# Fitting a nanobody to a helical patch on an aldoketomutase

A helical surface poses an awkward chemical problem. Most of its backbone hydrogen bonds are already satisfied, so a binder has to work largely with the side chains on offer. At this site on the aldoketomutase from a Porticoccaceae bacterium, those mix charged and polar groups with hydrophobic ones, and covering one kind risks burying the other without a partner.

The target: MSTYLTATGIAVSDLDASTNFYKEILGMVVHRTITLDIMVENILGFDGVRGTAILLMQYHDKRNCKDLPTKLVFNVPDVRSIIETARAANVDIYKEAAEYESMGGSIIGLIKDPDGYLIELMQKPAKK

The starting nanobody: QVQLVESGGGLVQPGGSLRLSCAASGSDLSFNIMGWYRQAPGEQRESVASMFSSGTANYADSVKGRFTISRDNAKNTVALQMNSLKPEDTAVYYCHAVYWKNGAPVFYWGQGTQVTVSS

Modelled complex:
């Protein structure tokens, strides 16, 4: 058995709004909700995929969650399709999908979640 | 076959109000997102307001506080109440919906309805 990262947590101002965002924009599912003395958290991941989960944490105390300098990175099969879904939902499109030679021809786009967390969407380059 | 039909467009004076409505035929679908885009002459189409099936609403900054989106999931309808209209709101307004089919989003569009804000 080896050490590995199971999950990372981000503080959110509205747990339901953030949960709906990750579900409807990125296709994530809620695996579990945990209620603690200091917060309620939803554990989100993808069905049928072992990997790092995201904890959406709403503290009982008011916390500043706005525009914190945190980035999440997702490998996705189709960045442009996710960007159009985000656009339809009036999500902040921080950077339109583009192909980057410096990343081996990967397609990358960036969106912001409801609190302003930066989300990088990355698609592996088509083979040549 | 899904069809989106808009109504409620027209000519109105600055400061006036209009209510846009959109109904979807093919009522078996539970759309993940319903909402409104607009396109003014010579400009790119922009998302104005949207609503998840959960009832979470999202708005463009330019319309916050003036426009209110509402949705009836059982009737597959979405409406946009537009108050305090300005000349810069003049555009063709398009109803749209997104449905996740087989792990991918499918986009549906109406034909558009003209909104003109002019003295």
């Amino acid at each position: 058995m080896s050490t590995y990262l199971t999950a990372t947590g981000i503080a959110v101002s509205d747990l339901d709004a953030s949960t709906n965002f990750y579900k409807e924009i990125l296709g994530m599912v809620v695996h579990r909700t945990i209620t603690l003395d200091i917060m309620v958290e939803n554990i989100l991941g993808f069905d049928g995929v072992r990997g790092t989960a995201i904890l959406l944490m709403q503290y009982h105390d008011k916390r500043n969650c706005k525009d914190l300098p945190t980035k999440l990175v997702f490998n996705v099969p189709d960045v442009r399709s996710i960007i159009e879904t985000a656009r339809a939902a009036n999500v902040d499109i921080y950077k339109e999908a583009a192909e980057y030679e410096s990343m081996g021809g990967s397609i990358i786009g960036l969106i912001k979640d409801p609190d302003g967390y930066l989300i990088e969407l990355m698609q592996k380059p088509a083979k040549k | 076959q899904v069809q989106l039909v808009e109504s409620g467009g027209g000519l109105v004076q600055p400061g006036g109000s209009l209510r846009l409505s959109c109904a979807a035929s093919g009522s078996d679908l539970s759309f993940n997102i319903m909402g409104w885009y607009r396109q003014a002459p010579g400009e790119q189409r922009e998302s104005v307001a949207s609503m998840f099936s959960s009832g979470t609403a999202n708005y463009a900054d330019s319309v916050k506080g003036r426009f209110t989106i509402s949705r009836d999931n059982a009737k597959n309808t979405v409406a946009l109440q537009m108050n305090s209209l300005k000349p810069e709101d003049t555009a063709v307004y398009y109803c749209h919906a997104v449905y996740w089919k087989n792990g991918a989003p499918v986009f549906y569009w109406g034909q558009g309805t003209q909104v003109t804000v002019s003295s």

Residues are numbered sequentially along each chain, not by an antibody scheme. All structures and changes in binding described here were computed, and none was checked by measurement.

The site spans two helical stretches of the target, around N20 to L26 and S81 to A89, followed by loop residues G27 and N90. The nanobody met them with all three CDR loops and framework residues Y37 and S47. Each mutant was made from the working design, the best one up to that point, and compared with it.

## N32→K

In CDR1, N32 formed a hydrogen bond with the target's E24. Computed binding went down with lysine, and the starting sequence remained the working design. The mutant could not be placed on the target with confidence, leaving no contacts to interpret. Lysine complements glutamate in charge, but may have been too long to replace the short amide.

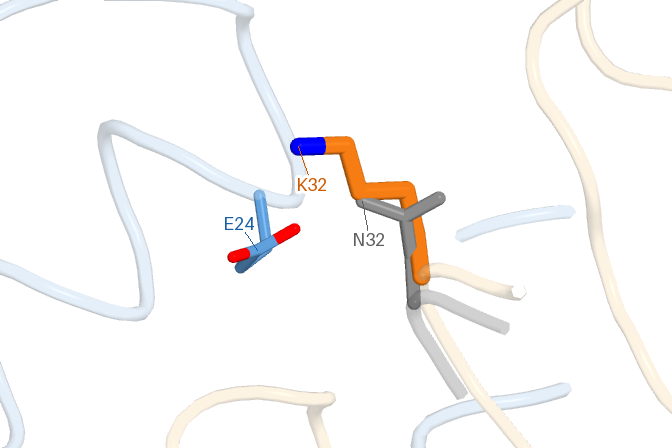
N32→K beside target E24, with the old side chain in gray, the new one in orange and target residues in blue. The close-ups each come from a single predicted structure, whose polar contacts are dashed; only those that persist from model to model count as bonds in the text.

## F52→Y

F52, in CDR2, lay against target N20, E24, I25 and A89. Tyrosine came out far ahead in the prediction and entered the working design.

The ring kept those contacts and added target F21. Elsewhere, the binder's S50 gained a hydrogen bond to target N90, and its W100 reached target I25. No hydrogen bond appeared for the new hydroxyl, so the benefit probably came from a better-seated ring.

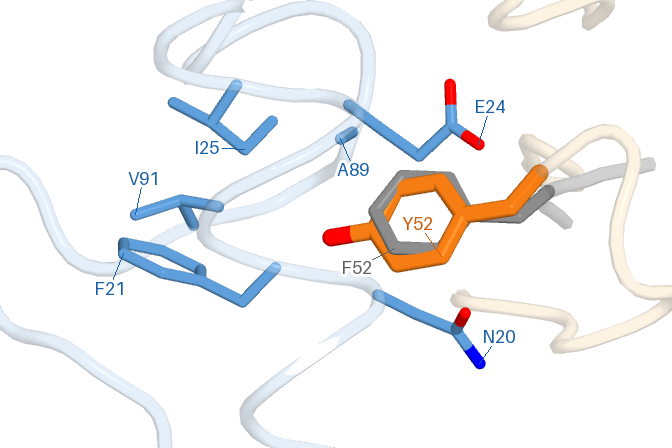
F52→Y among target N20, F21, E24, I25 and A89.

## V98→I

The CDR3 residue V98 only grazed target T85 and A88. Isoleucine raised computed binding and was carried forward.

I98 packed against T85, and binder I33 settled onto target E24, although Y52 lost touch with target A89. Isoleucine keeps valine's branch near the backbone and adds a carbon, plausibly just enough to close a gap.

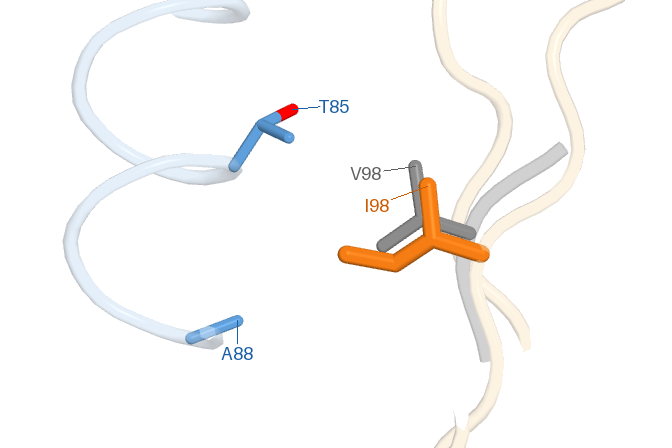
V98→I next to target T85 and A88.

## S50→N

S50, in CDR2, made hydrogen bonds to the backbone of target A88 and to N90. With asparagine, computed binding fell sharply and the mutation was dropped. No reliable bound structure emerged. A small hydroxyl can approach a helix end closely, where a bulkier amide may not have had room.

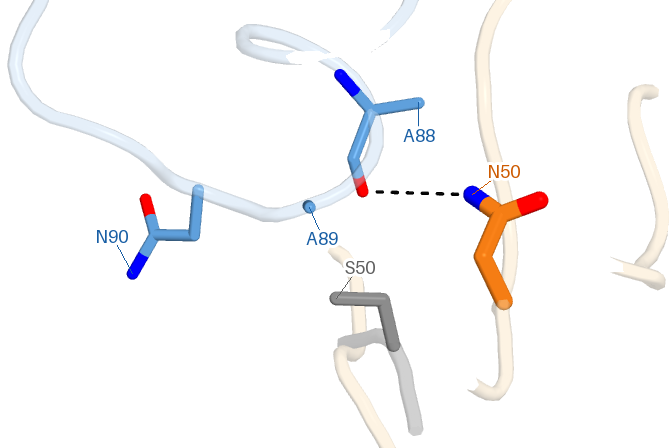
S50→N near target A88, A89 and N90.

## F107→Y

The ring of F107, in CDR3, rested on target E84 and T85. The tyrosine mutant finished far behind in the prediction, so phenylalanine stayed.

Y107 kept the packing and added hydrogen bonds to the backbone of both residues, while binder S53 gained one to target E24. However, binder S47 and S50 lost their hydrogen bonds to target N90. Accommodating the hydroxyl may have shifted the nanobody, trading away more valuable bonds elsewhere.

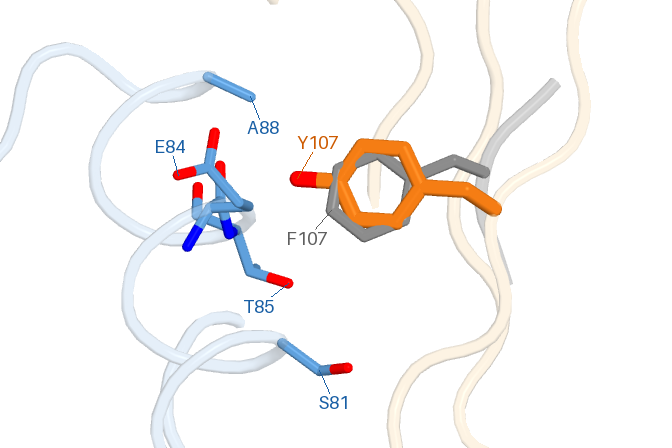
F107→Y alongside target S81, E84, T85 and A88.

## I98→L

I98 was packed against target T85. Swapping it for its isomer leucine sent computed binding steeply down, and isoleucine was retained.

L98 still touched T85, but binder P105 came away from target I82. That small change hardly explains so large a drop. Moving the branch outward may have disturbed the shape of CDR3.

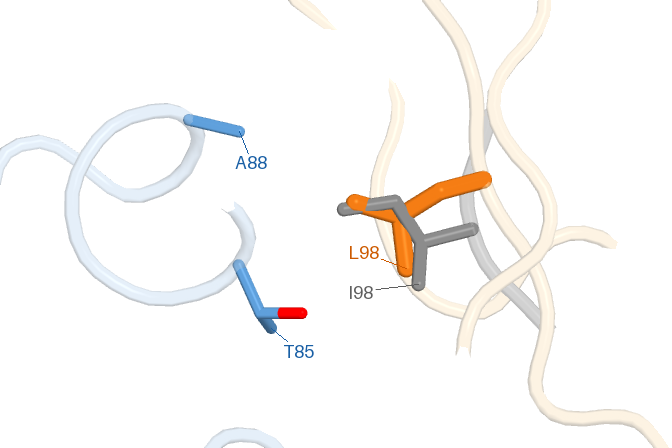
I98→L next to target T85 and A88.

## N58→F

N58, in CDR2, sat against target A89 and N90. Phenylalanine put the mutant well behind in the prediction and was discarded.

F58 touched the same residues, and the backbone of binder Y59 gained a hydrogen bond to N90. But binder S47 lost its backbone bond to N90 and its packing on target A88, and I33 left target E24. The rigid ring probably pushed its neighbours out of place.

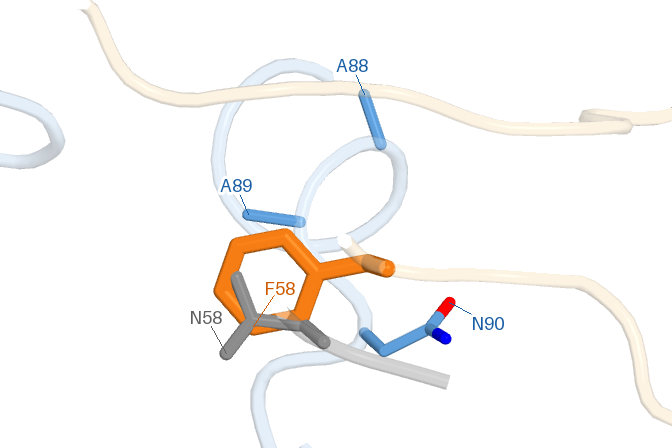
N58→F beside target A88, A89 and N90.

## S30→T

S30, in CDR1, had no persistent contact with the target. The threonine mutant came out ahead in the prediction and became the working design.

T30 made no lasting contact either, and binder W100 lost its packing on target I25. The contacts do not explain the gain, though a branched side chain might have steadied the loop.

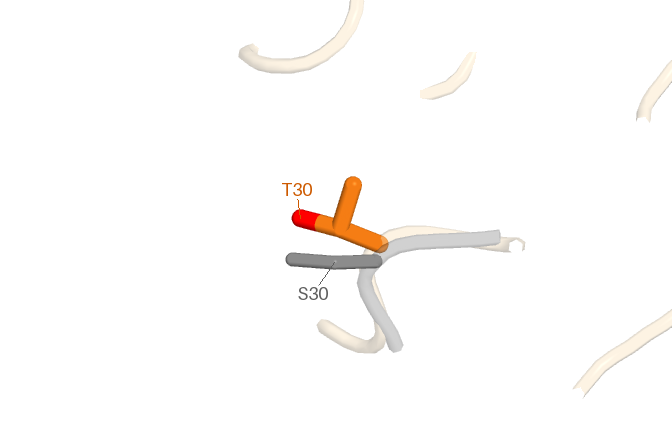
S30→T, with no target residue near enough to be drawn.

## Y52→L

Y52 now covered target N20, F21, E24 and I25. Computed binding dropped with leucine, which was not kept.

L52 held on to N20 and E24 but missed the hydrophobic F21 and I25. Binder S53 and S54 gained contacts with target E24 and N20, respectively, while I33 and S47 lost packing. Leucine seems too short to span the patch as the ring had.

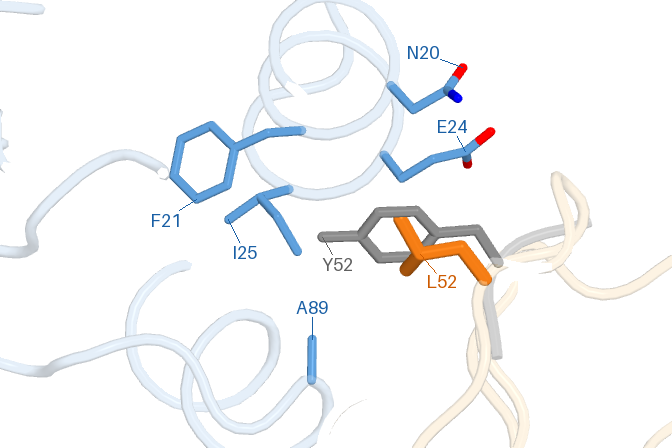
Y52→L among target N20, F21, E24, I25 and A89.

## S53→Y

S53, in CDR2, made only glancing contact with target E24. Tyrosine fell behind in the prediction, leaving the working design unchanged.

The large ring did no more than brush E24, and binder S50 lost its hydrogen bond to target N90. The added bulk apparently found no useful surface.

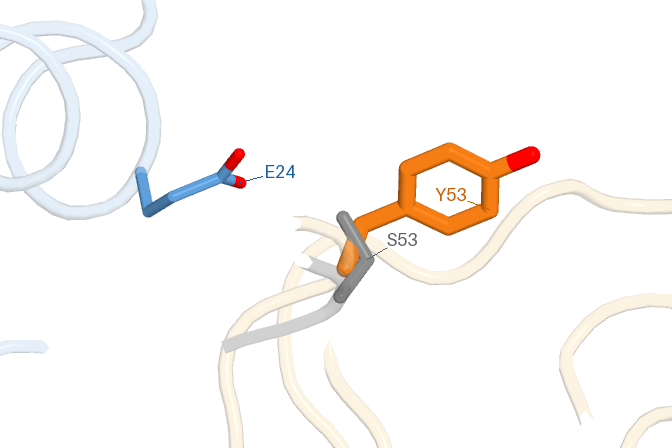
S53→Y near target E24.

## P105→S

P105, in CDR3, packed against target S81 and I82. Serine caused a large fall in computed binding, so proline remained.

S105 formed hydrogen bonds to target T85 and, through its backbone, to S81, and binder T56 gained one to target N20. The proline's packing vanished, however, as did that of I33 on target E24 and Y52 on target I25. Proline likely supplied both a nonpolar surface and loop rigidity that the new bonds could not replace.

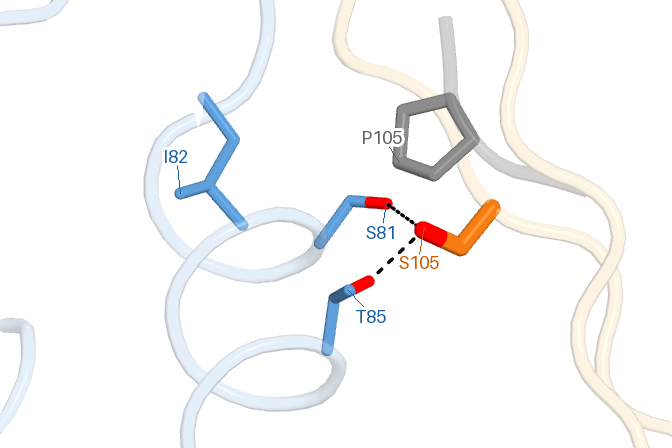
P105→S beside target S81, I82 and T85.

## F107→V

F107 still lay across target E84 and T85. Valine ended up far behind in the prediction and was set aside. The modelling gave no dependable arrangement of the complex. Taken with the tyrosine mutant, this suggests that the position needs a broad hydrophobic face without a polar tip.

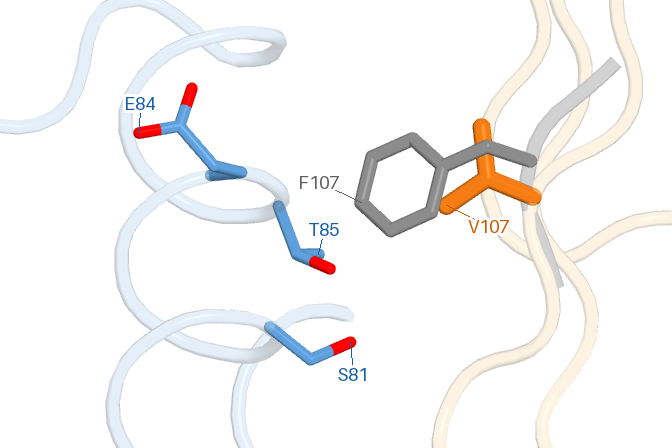
F107→V alongside target S81, E84 and T85.

## Y52→R

Arginine was the next replacement for Y52, the ring over target N20, F21, E24 and I25. Computed binding went down, and tyrosine stayed.

R52 packed on E24 and A89 and hydrogen-bonded to the A89 backbone, abandoning N20, F21 and I25. Binder S53 gained bonds to E24, while N32 switched from E24 to the backbone of target K23. Binder I33 lost E24, and Y37 lost its bond to target A88. As with leucine, leaving the hydrophobic patch uncovered probably outweighed the gains.

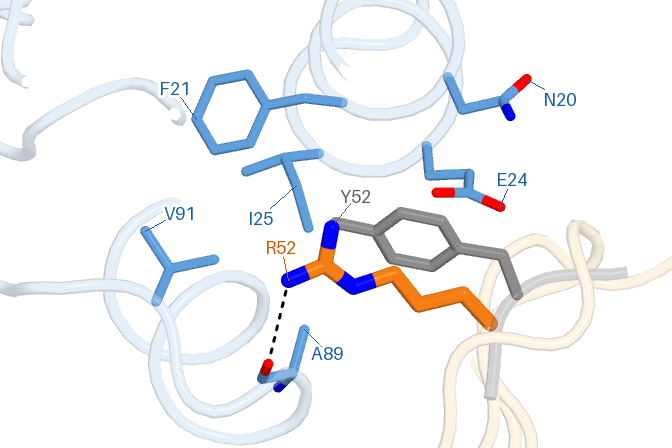
Y52→R among target N20, F21, E24, I25 and A89.

## N58→M

N58 was in contact with target A89 and N90. Methionine came out about level in the prediction, and the working design kept asparagine.

M58 packed on A89 but not N90, and binder Y52 slipped off target I25. A flexible chain may fit where phenylalanine's ring could not, without adding anything useful.

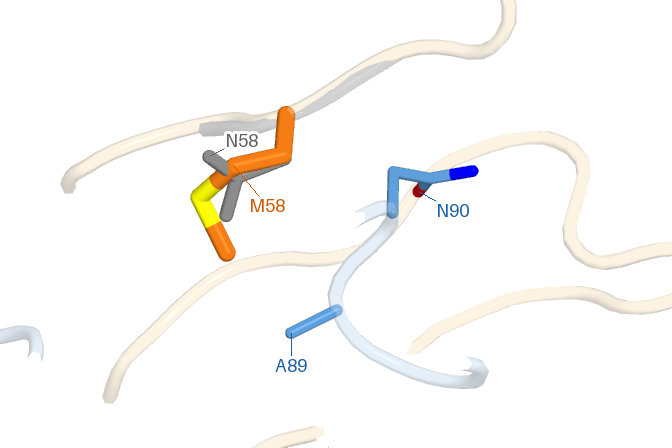
N58→M beside target A89 and N90.

## S53→K

S53 still only skimmed target E24. Computed binding went up with lysine, which joined the working design.

K53 packed against E24 with no other contacts changing. Unlike tyrosine, lysine can bend along the glutamate and bring a positive charge near it. That attraction is a plausible contributor, although no salt bridge was evident.

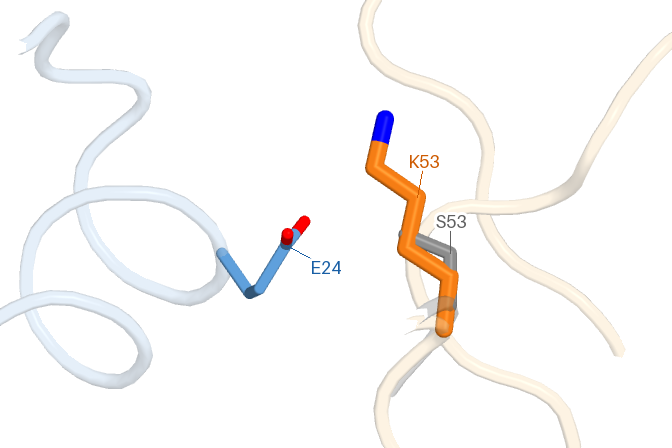
S53→K near target E24.

## W100→L

W100, in CDR3, hydrogen-bonded to the backbone of target E24 and packed on L26, G27 and I82. The leucine mutant came out behind in the prediction and was not adopted.

L100 touched only E24, while binder I33 lost E24 and Y52 lost target I25. Leucine lacks both the indole's hydrogen-bond donor and the breadth to bridge the two helical stretches, and either loss could have mattered.

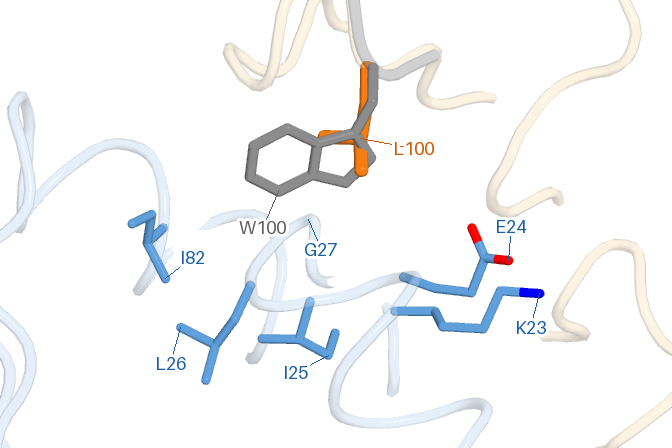
W100→L among target K23, E24, I25, L26, G27 and I82.

## Y52→H

Here histidine replaced Y52, which packed on target N20, F21, E24 and I25. Computed binding dropped a long way, and tyrosine was retained. How this mutant would sit on the target remained uncertain. Aromaticity alone appears insufficient, perhaps because histidine is too small and polar for this patch.

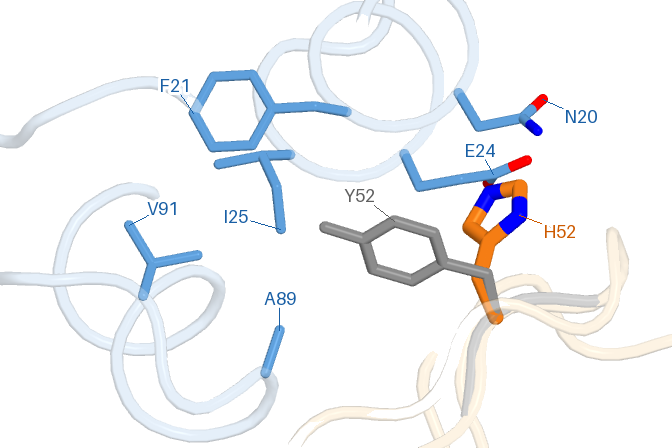
Y52→H laid onto the earlier design's pose, among target N20, F21, E24, I25 and A89.

## Y59→S

Y59, in CDR2, had only marginal contact with target N90. Serine left computed binding essentially unchanged and was not carried forward.

S59 was just as peripheral, and binder S47 gained a hydrogen bond to the backbone of target R87. The ring here seems to have contributed little to the interface.

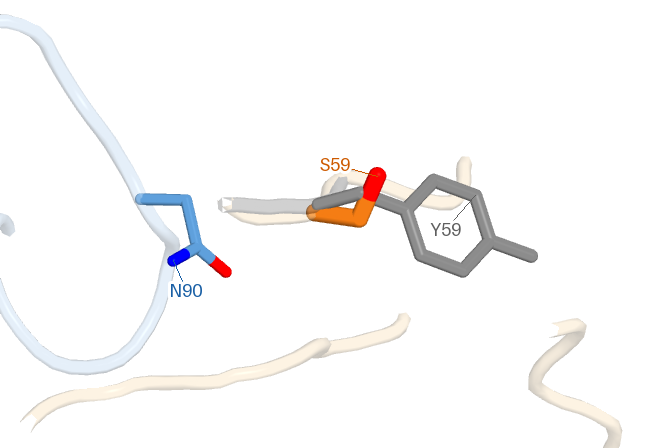
Y59→S near target N90.

## The final design

The best design carried S30→T + F52→Y + S53→K + V98→I. It came out far ahead of the starting nanobody in the prediction, with a confidently modelled interface.

Its sequence: QVQLVESGGGLVQPGGSLRLSCAASGSDLTFNIMGWYRQAPGEQRESVASMYKSGTANYADSVKGRFTISRDNAKNTVALQMNSLKPEDTAVYYCHAIYWKNGAPVFYWGQGTQVTVSS

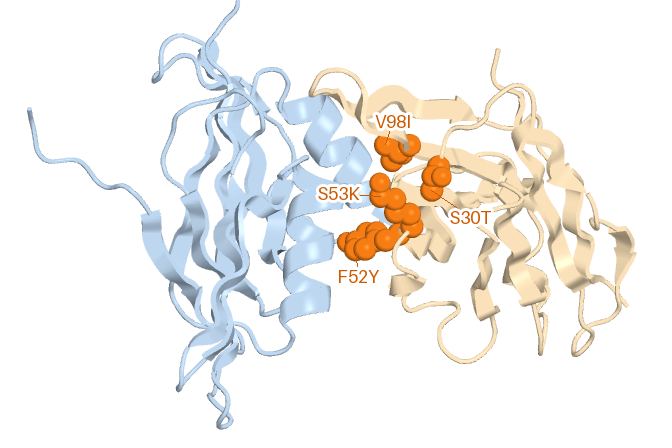
The final complex, with the target in pale blue, the binder in pale orange and the side chains that differ from the start as orange spheres.

## What this target wants

Along the first helical stretch, the predictions favor a large aromatic ring at binder position 52, with tyrosine covering target N20, F21, E24 and I25 best. Around target E24 they favor asparagine at 32 and lysine at 53, so positive charge helps only where it fits. Tryptophan at 100 links this region to target I82.

Along the second stretch, they favor precisely shaped nonpolar side chains: isoleucine at 98 on target T85, proline at 105 by S81, and phenylalanine at 107 across E84 and T85. At target A88 to N90, the modelled interface relies on hydrogen bonds from binder Y37, S47 and S50, with 50 best left small. Position 58 tolerates asparagine or methionine, 59 tolerates losing its ring, and 30 prefers threonine to serine for reasons that remain unclear.

The predictions argue against shrinking the rings at 52, 100 and 107, adding bulky rings at 53 or 58, and treating leucine as interchangeable with isoleucine. They also warn against gaining hydrogen bonds at the expense of existing packing or the bonds to target N90.